# A nanobody against a YolD-like protein from Paenibacillus

The target, a YolD-like family protein from Paenibacillus sp. J31TS4: MMLPEHVAEIRRHRAELEKKERPTLDEQQVSLISEAIQASLIDGTDITIKVFDMFEDRYITGRVERVDQQLRQIKLAYDGDYEWIKLSDMIGVVE

The starting nanobody: QVQLVESGGGLVQAGDSLRLACAASGITLRIRAQGWFRQAPGKEREYIARILVLFGDPYYADSVKGRYTISRDNAKNTAYLQMNSLKPEDTANYYCAASLRAPGKWTPGDDLYWGQGTQVTVSS

Backbone model:
């Protein structure tokens, strides 16, 4: 029989082993993401961004409403809502 | 149409620093990247660096990593190339370039807008 703190420790260790690492994007991939963000910002068109998550990546569709250059993030607006997405979490775009 | 004007070239001694500027005008809202090439006498035009407009992400050729820094003032649509620890082999005509697209690596054959160049001469 395992003590509760032993169970918690095993769960924490397993979760650490299952975490995905943030991929390193090459220069072409970074350039394509930048181009898509600028196009959406200027033209007001939707884009879909693949966003890193350590357990399961997400696809978020919306239009780029604002860019925060200091914090290196964008405000993506959709369906009466919005999300700030950090550039460091963006791993792709879908045309 | 995009117009590019370089400035800041000149004659310097080995070990000196120099800062080039490239002011863009025209349809500047469509510029995705600005950058620099150089061409030494008798050689092909060589990529040096470019900076993405959106967040200022730089990319450098291996030949200049650690010695050159590219930056951009978005309000002025002007890119800068800070060149440190200059060597005689850095002597070249330096051309500013701008792209309305975002290729990852730049080549002289890409569809770029070009400045007229500014001469940098590094004496020993």
């Amino acid at each position: 029989m395992m003590l509760p703190e032993h169970v918690a420790e095993i769960r924490r260790h397993r979760a650490e082993l299952e975490k995905k690492e943030r991929p390193t994007l090459d220069e072409q991939q970074v350039s394509l993401i930048s181009e898509a963000i600028q196009a959406s910002l200027i033209d007001g068109t939707d884009i879909t961004i693949k966003v890193f998550d350590m357990f399961e990546d997400r696809y978020i569709t919306g239009r780029v409403e604002r860019v925060d250059q200091q914090l290196r993030q964008i405000k993506l607006a959709y369906d009466g809502d919005y999300e700030w997405i950090k550039l460091s979490d963006m791993i792709g775009v879908v045309e | 149409q995009v117009q590019l004007v370089e400035s800041g070239g000149g004659l310097v001694q080995a070990g000196d620093s120099l800062r080039l500027a490239c002011a863009a005008s025209g349809i500047t809202l469509r510029i995705r990247a600005q950058g620099w090439f150089r061409q030494a006498p008798g050689k092909e035009r060589e990529y040096i660096a470019r900076i993405l407009v959106l967040f200022g992400d730089p990319y450098y050729a291996d030949s200049v990593k650690g010695r050159y820094t590219i930056s951009r003032d978005n309000a002025k649509n002007t890119a800068y190339l800070q060149m440190n620890s200059l060597k005689p082999e850095d002597t070249a005509n330096y051309y500013c370039a701008a792209s309305l697209r975002a290729p990852g690596k730049w080549t002289p054959g890409d569809d770029l807008y070009w400045g007229q160049g500014t001469q940098v001469t590094v004496s020993s």

The site is mainly helical, running from target Glu27 to Asp43 and including Leu87, with Val67 and Arg72 on strands and Gln69 in a loop. Residues are numbered sequentially along each chain, not by an antibody scheme. Every structure and binding effect described here is computed, not measured. Each candidate is compared with the baseline, the best design so far.

## 1. Phe55Met

The Phe55Met variant is predicted to lose affinity. Binder Phe55, in CDR2, lies against target Val67, Gln69, Arg72, Gln73, Ile74 and Leu87, and its backbone hydrogen-bonds to Arg72. With methionine, no reliable complex emerges. In this setting, a flexible chain may be a poor replacement for the broad ring.

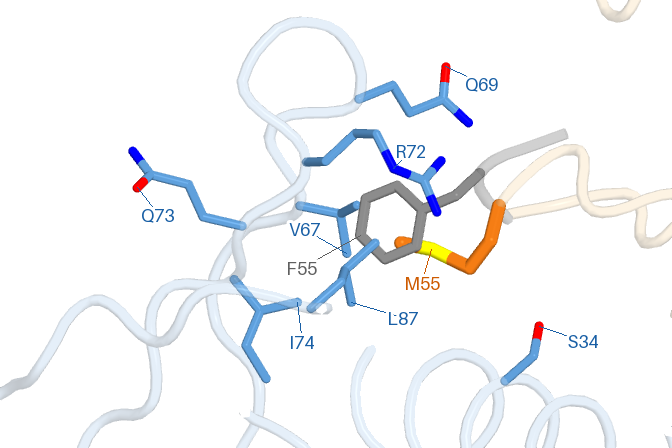
Phe55Met near target Val67, Arg72, Ile74 and Leu87, with the old side chain gray, the new one orange and target residues blue. The close-ups each come from a single predicted structure, whose polar contacts are dashed; a bond that most other predictions lack is treated as absent in the text.

## 2. Leu29Ser + Pro103Gly + Thr107Ser

The predicted affinity conferred by these substitutions roughly equals the baseline's. Binder position 29 only grazes target Gln38 and Ile42, before and after. Position 103 brushes target Gln28 and Ser31, adding Glu35 as glycine, and position 107 makes no lasting contact. Little appears to be lost or gained, and the starting design stays.

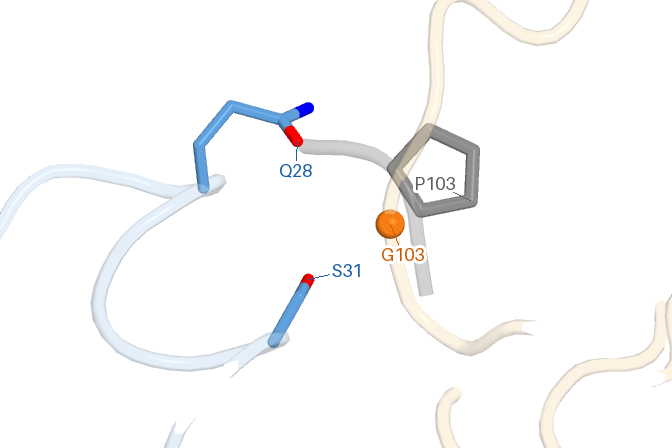
Pro103Gly beside target Gln28 and Ser31.

## 3. Leu52Lys + Phe55Gln + Tyr59Lys

Checked in silico, this candidate looks like a downgrade. Binder Leu52 ordinarily rests on target Val30 and Ser31, Tyr59 on Glu27, and Phe55 on the patch around Ile74. With all three made polar or charged, the binder finds no dependable placement. Lost nonpolar packing is a likely cause, though no single substitution can be blamed.

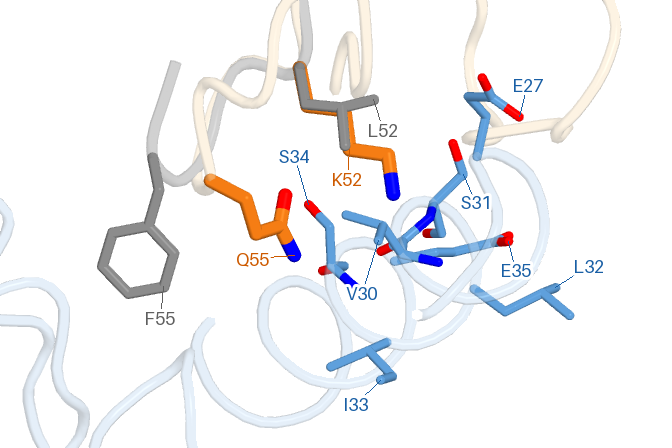
Phe55Gln and Leu52Lys, laid onto the earlier pose, with target Glu27, Val30, Ser31 and Ser34.

## 4. Leu54Asn

In a word, the forecast for Leu54Asn is worse. Binder Leu54 nestles among target Ser34, Ile37, Gln38 and Val67, with a backbone hydrogen bond to Gln69. Asparagine leaves the binding mode uncertain. It is similar in size, but its amide is probably costly to bury beside isoleucine and valine.

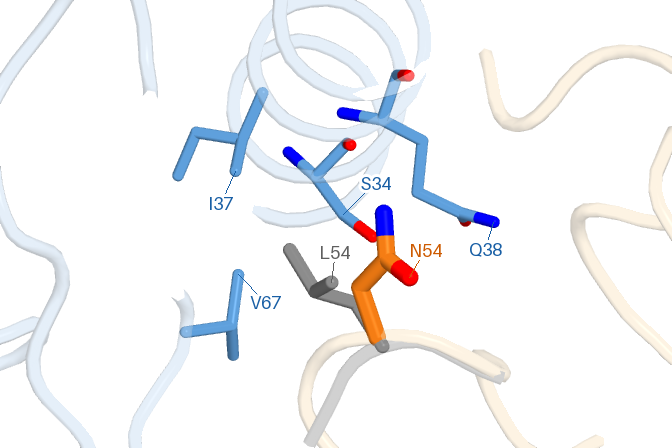
Leu54Asn, laid onto the earlier pose, with target Ser34, Ile37, Gln38 and Val67.

## 5. Ile31Trp + Phe55Gly

Following these substitutions, the binder is expected to hold the target less tightly. Binder Ile31 hydrogen-bonds to target Gln38 through its backbone, while Phe55 supplies extensive side-chain packing. The candidate yields no trustworthy pose. Removing the ring plausibly empties that patch, although the bulky tryptophan may also interfere.

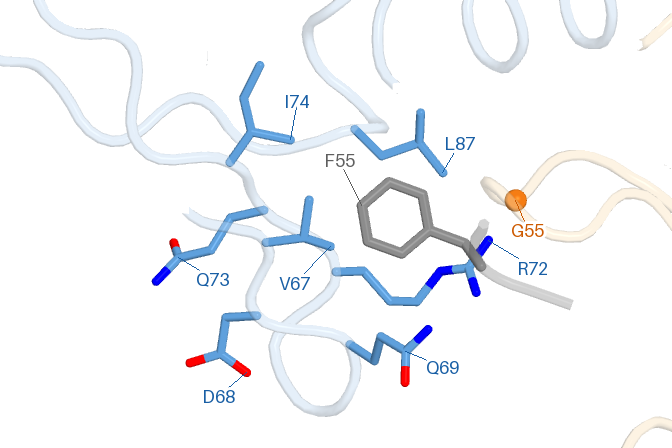
Phe55Gly, laid onto the earlier pose, with target Val67, Arg72, Ile74 and Leu87.

## 6. Leu54Trp

The Leu54Trp variant loses affinity in the model. Leucine's fit against target Ile37 and Val67 gives way to an unresolved complex. Tryptophan is hydrophobic but much larger, so this result and that of asparagine suggest that both size and polarity matter here.

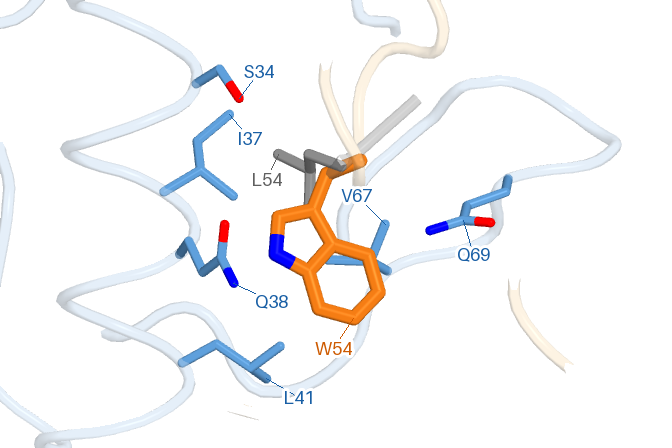
Leu54Trp among target Ser34, Ile37, Gln38, Leu41 and Val67.

## 7. Arg32Ala

The predicted affinity conferred by Arg32Ala exceeds the baseline's. Binder Arg32, in CDR1, lies across target Glu35 and Gln38, whereas alanine merely skims Gln38. Binder Arg101, in CDR3, now contacts Glu35 and forms a salt bridge with it. Shortening one side chain seems to make room for a better-placed partner. This candidate becomes the baseline.

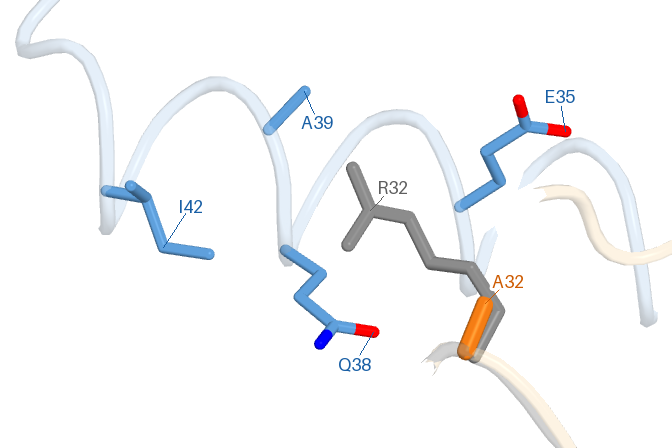
Arg32Ala facing target Glu35, Gln38, Ala39 and Ile42.

## 8. Leu29Ile + Pro103Ala

In silico, this pair looks like a major upgrade. Binder Ile29 keeps what leucine has in the current baseline: a backbone hydrogen bond to target Gln38 and contact with Ile42. Binder Pro103 only brushes target Ser31, but Ala103 settles onto Ser31 and Leu32 and hydrogen-bonds through its backbone to Glu35. Binder Gly104 also gains a backbone bond to target Gln28.

Alanine has the backbone NH that proline lacks, which could explain the closer fit, but neither substitution is tested alone. Both are carried forward.

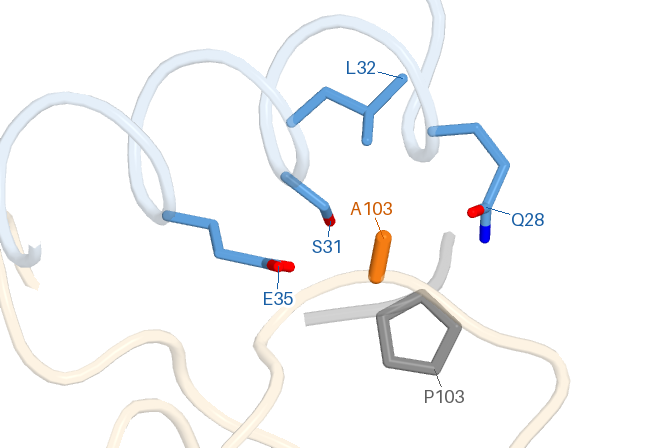
Pro103Ala against target Gln28, Ser31, Leu32 and Glu35.

## 9. Lys105Arg

The one-word prediction for Lys105Arg is neutral. Neither side chain engages the target steadily, and the positive charge is conserved. Binder Ile29 loses contact with target Ile42, at no evident cost. The baseline is unchanged.

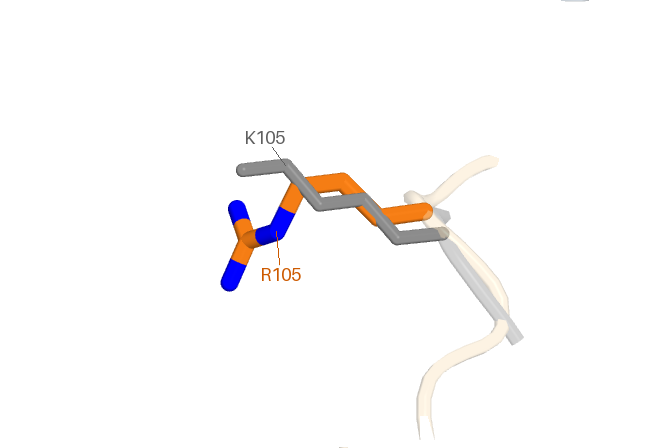
Lys105Arg, with no target residue close enough to be drawn.

## 10. Leu52Trp + Ala102His

With these substitutions, the binder is predicted to bind far less tightly. Binder Trp52 retains target Val30 but loses Ser31. His102 reaches beyond alanine's partners, target Ser31 and Glu35, to touch Ser34 and hydrogen-bond with Gln38.

Elsewhere, binder Val53 gains a backbone bond to target Gln69, but binder Ile29 and Arg50 lose their hydrogen bonds to Gln38 and Ser31, and Phe55 leaves Gln69. The added bulk may unseat the loops, so new local contacts are no guarantee of a better interface.

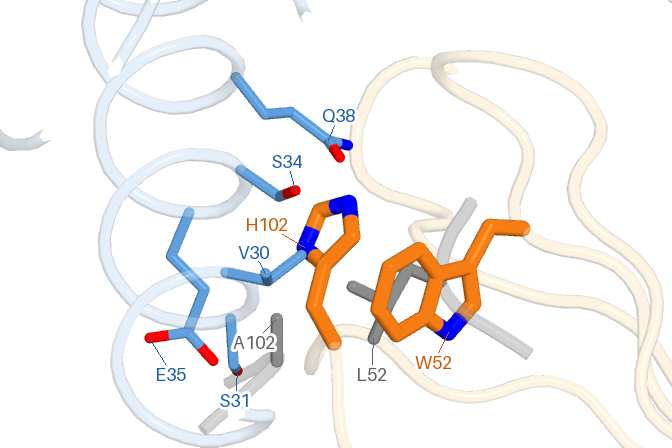
Ala102His and Leu52Trp along target Val30, Ser31, Ser34, Glu35 and Gln38.

## 11. Leu54Ile + Gly56Met

This variant is computed to lose affinity. Binder Ile54 keeps target Ile37 and adds Gln38 but gives up Ser34 and Val67, while the backbone bond to Gln69 passes to binder Val53. Met56 just reaches target Arg72, where glycine has no steady partner.

Binder Phe55 shifts from target Val67 and Gln69 toward Val30 and Ile33, and the salt bridge from binder Arg30 to target Asp43 disappears. The loop may need glycine's flexibility, but the two effects cannot be separated.

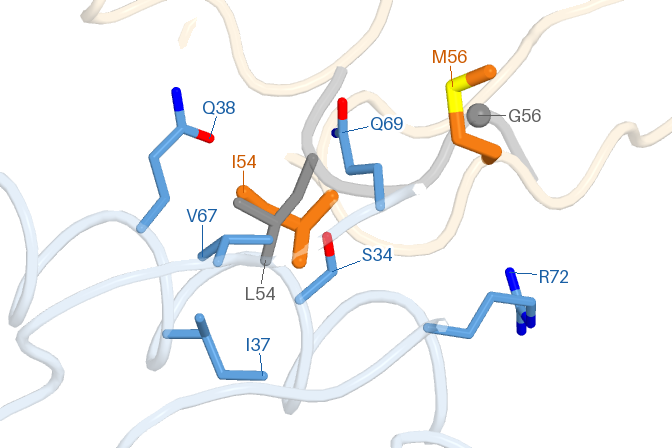
Leu54Ile and Gly56Met near target Ile37, Gln38, Val67 and Arg72.

## 12. Ile31Arg + Phe55Leu

The modelled affinity of this candidate falls far short of the baseline's. No convincing complex forms to replace the one in which binder Ile31 bonds to target Gln38 and Phe55 covers Val67, Ile74 and Leu87. Leucine may fill the patch poorly, or arginine may disturb CDR1.

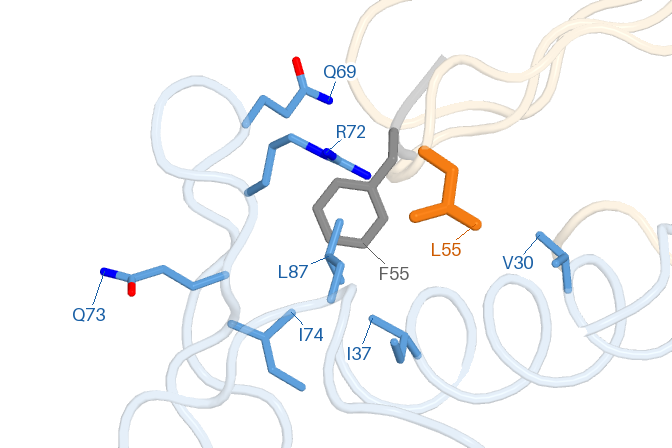
Phe55Leu near target Val30, Ile37, Arg72, Ile74 and Leu87.

## 13. Leu54Ile + Phe55Met + Lys105Arg

By computation, this combination looks like an upgrade. Binder Ile54 contacts target Ser34, Ile37 and Gln38, relinquishing Val67 and the bond to Gln69. Met55 leaves phenylalanine's partners Val67, Gln69 and Ile74 for Val30, Ile33 and Ser34. It keeps Leu87 and the backbone bond to Arg72, and adds another to Ser34. Arg105 has no steady contact.

Binder Leu52, Asp57 and Ala102 gain contacts along the same helix, while CDR1 loses its hold on target Ile42 and Asp43. Methionine alone is unfavorable in the starting design, and isoleucine is unfavorable alongside Met56. The two may repack cooperatively here, though the background has also changed. All three substitutions enter the baseline.

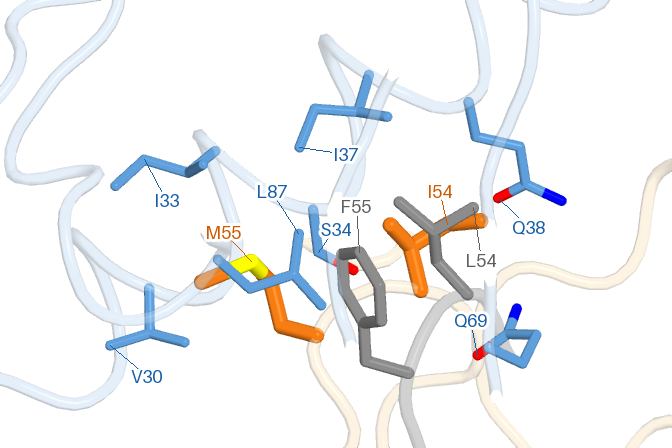
Phe55Met and Leu54Ile against target Val30, Ile33, Ser34, Ile37 and Leu87.

## 14. Arg30Ser + Gly56Met

Summed up briefly, the prediction for this pair is much worse. Binder Arg30 only grazes target Gln38 and Ile42, and Gly56 has no regular partner, yet the variant cannot be placed with confidence. The contacts do not explain this. Met56 appears in candidate 11 too, hinting that glycine matters for loop shape.

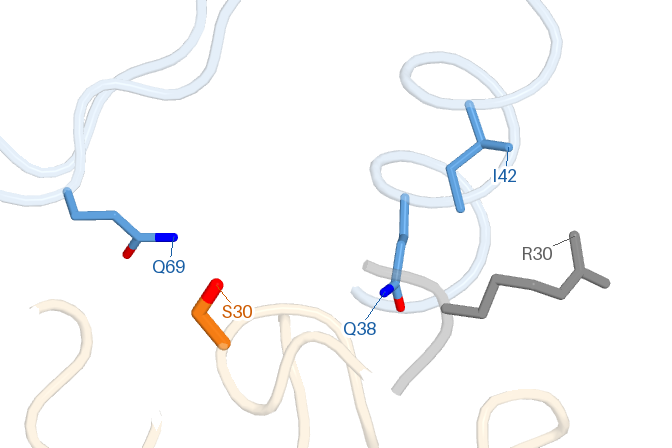
Arg30Ser, laid onto the earlier pose, with target Gln38, Ile42 and Gln69.

## 15. Tyr59Phe + Ala102Tyr

Following these substitutions, the binder is expected to bind more tightly. Binder Phe59 rests on target Glu27 as tyrosine does, so the hydroxyl seems dispensable. Tyr102 only skims target Glu35, giving up alanine's packing there and its hold on Ser31.

The gains lie elsewhere. Binder Arg101 trades its salt bridge with target Glu35 for one with Asp43, Ile29 regains Ile42, and Arg30 forms a backbone bond to Gln38, although Ala103 leaves Leu32. The benefit is probably indirect and cannot be assigned to either substitution. Both are kept.

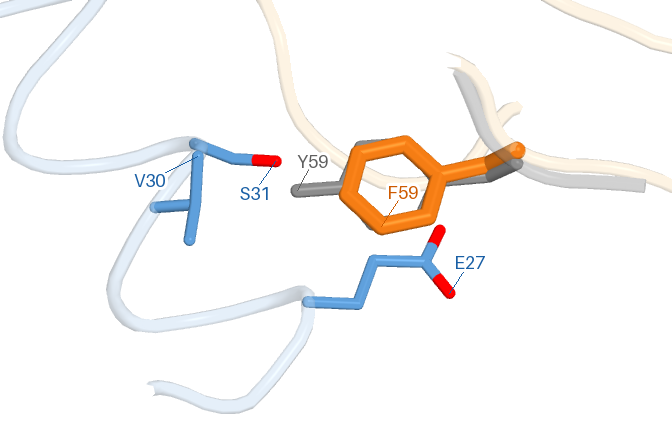
Tyr59Phe beside target Glu27, Val30 and Ser31.

## 16. Ile54Pro

The Ile54Pro variant is predicted to lose affinity. Proline keeps target Ile37 and Gln38 and exchanges Ser34 for Val67. Binder Met55 slips off target Val30 toward Arg72 and Gln73, and the backbone bonds from binder Val53 to Gln69 and Arg30 to Gln38 are lost. The rigid ring likely distorts CDR2, and the baseline stands.

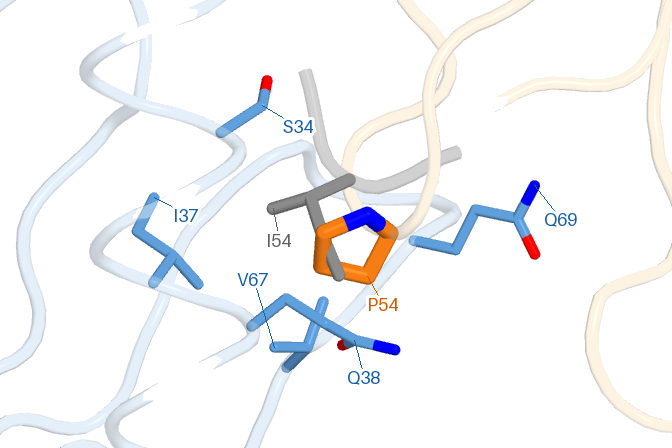
Ile54Pro among target Ser34, Ile37, Gln38, Val67 and Gln69.

## The final design and the target's preferences

The best design is candidate 15: QVQLVESGGGLVQAGDSLRLACAASGITIRIAAQGWFRQAPGKEREYIARILVIMGDPFYADSVKGRYTISRDNAKNTAYLQMNSLKPEDTANYYCAASLRYAGRWTPGDDLYWGQGTQVTVSS

It carries Leu29Ile + Arg32Ala + Leu54Ile + Phe55Met + Tyr59Phe + Ala102Tyr + Pro103Ala + Lys105Arg. Its interface is modelled with confidence, and its predicted binding is far better than that of the start.

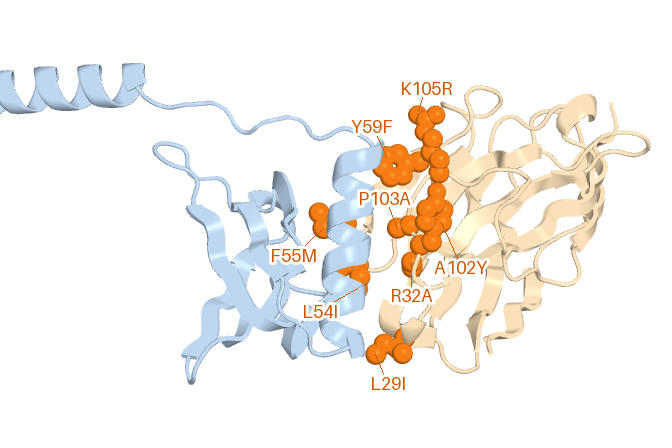
The final complex, with the target pale blue, the binder pale orange and side chains that differ from the start as orange spheres.

The predictions favor a hydrophobic CDR2 against target Val30, Ile33, Ser34, Ile37 and Leu87. That means leucine at binder position 52, a medium aliphatic side chain at 54 and an aromatic ring at 59, over target Glu27. Position 55 takes phenylalanine beside Leu54, or methionine in the later design with Ile54.

Around this core, the models favor backbone hydrogen bonds from binder residues 29 to 31 to target Gln38, and from Ala103 and Gly104 to Glu35, with alanine leaving room at binder position 32. Arginines meet the acidic edges: in the final model, binder Arg50 and Arg105 pair with target Glu27, and Arg101 with Asp43.

The predictions disfavor asparagine, tryptophan or proline at binder position 54. On the weaker evidence of combined substitutions, they also argue against lysine or tryptophan at 52, glycine, glutamine or leucine at 55, and methionine in place of Gly56.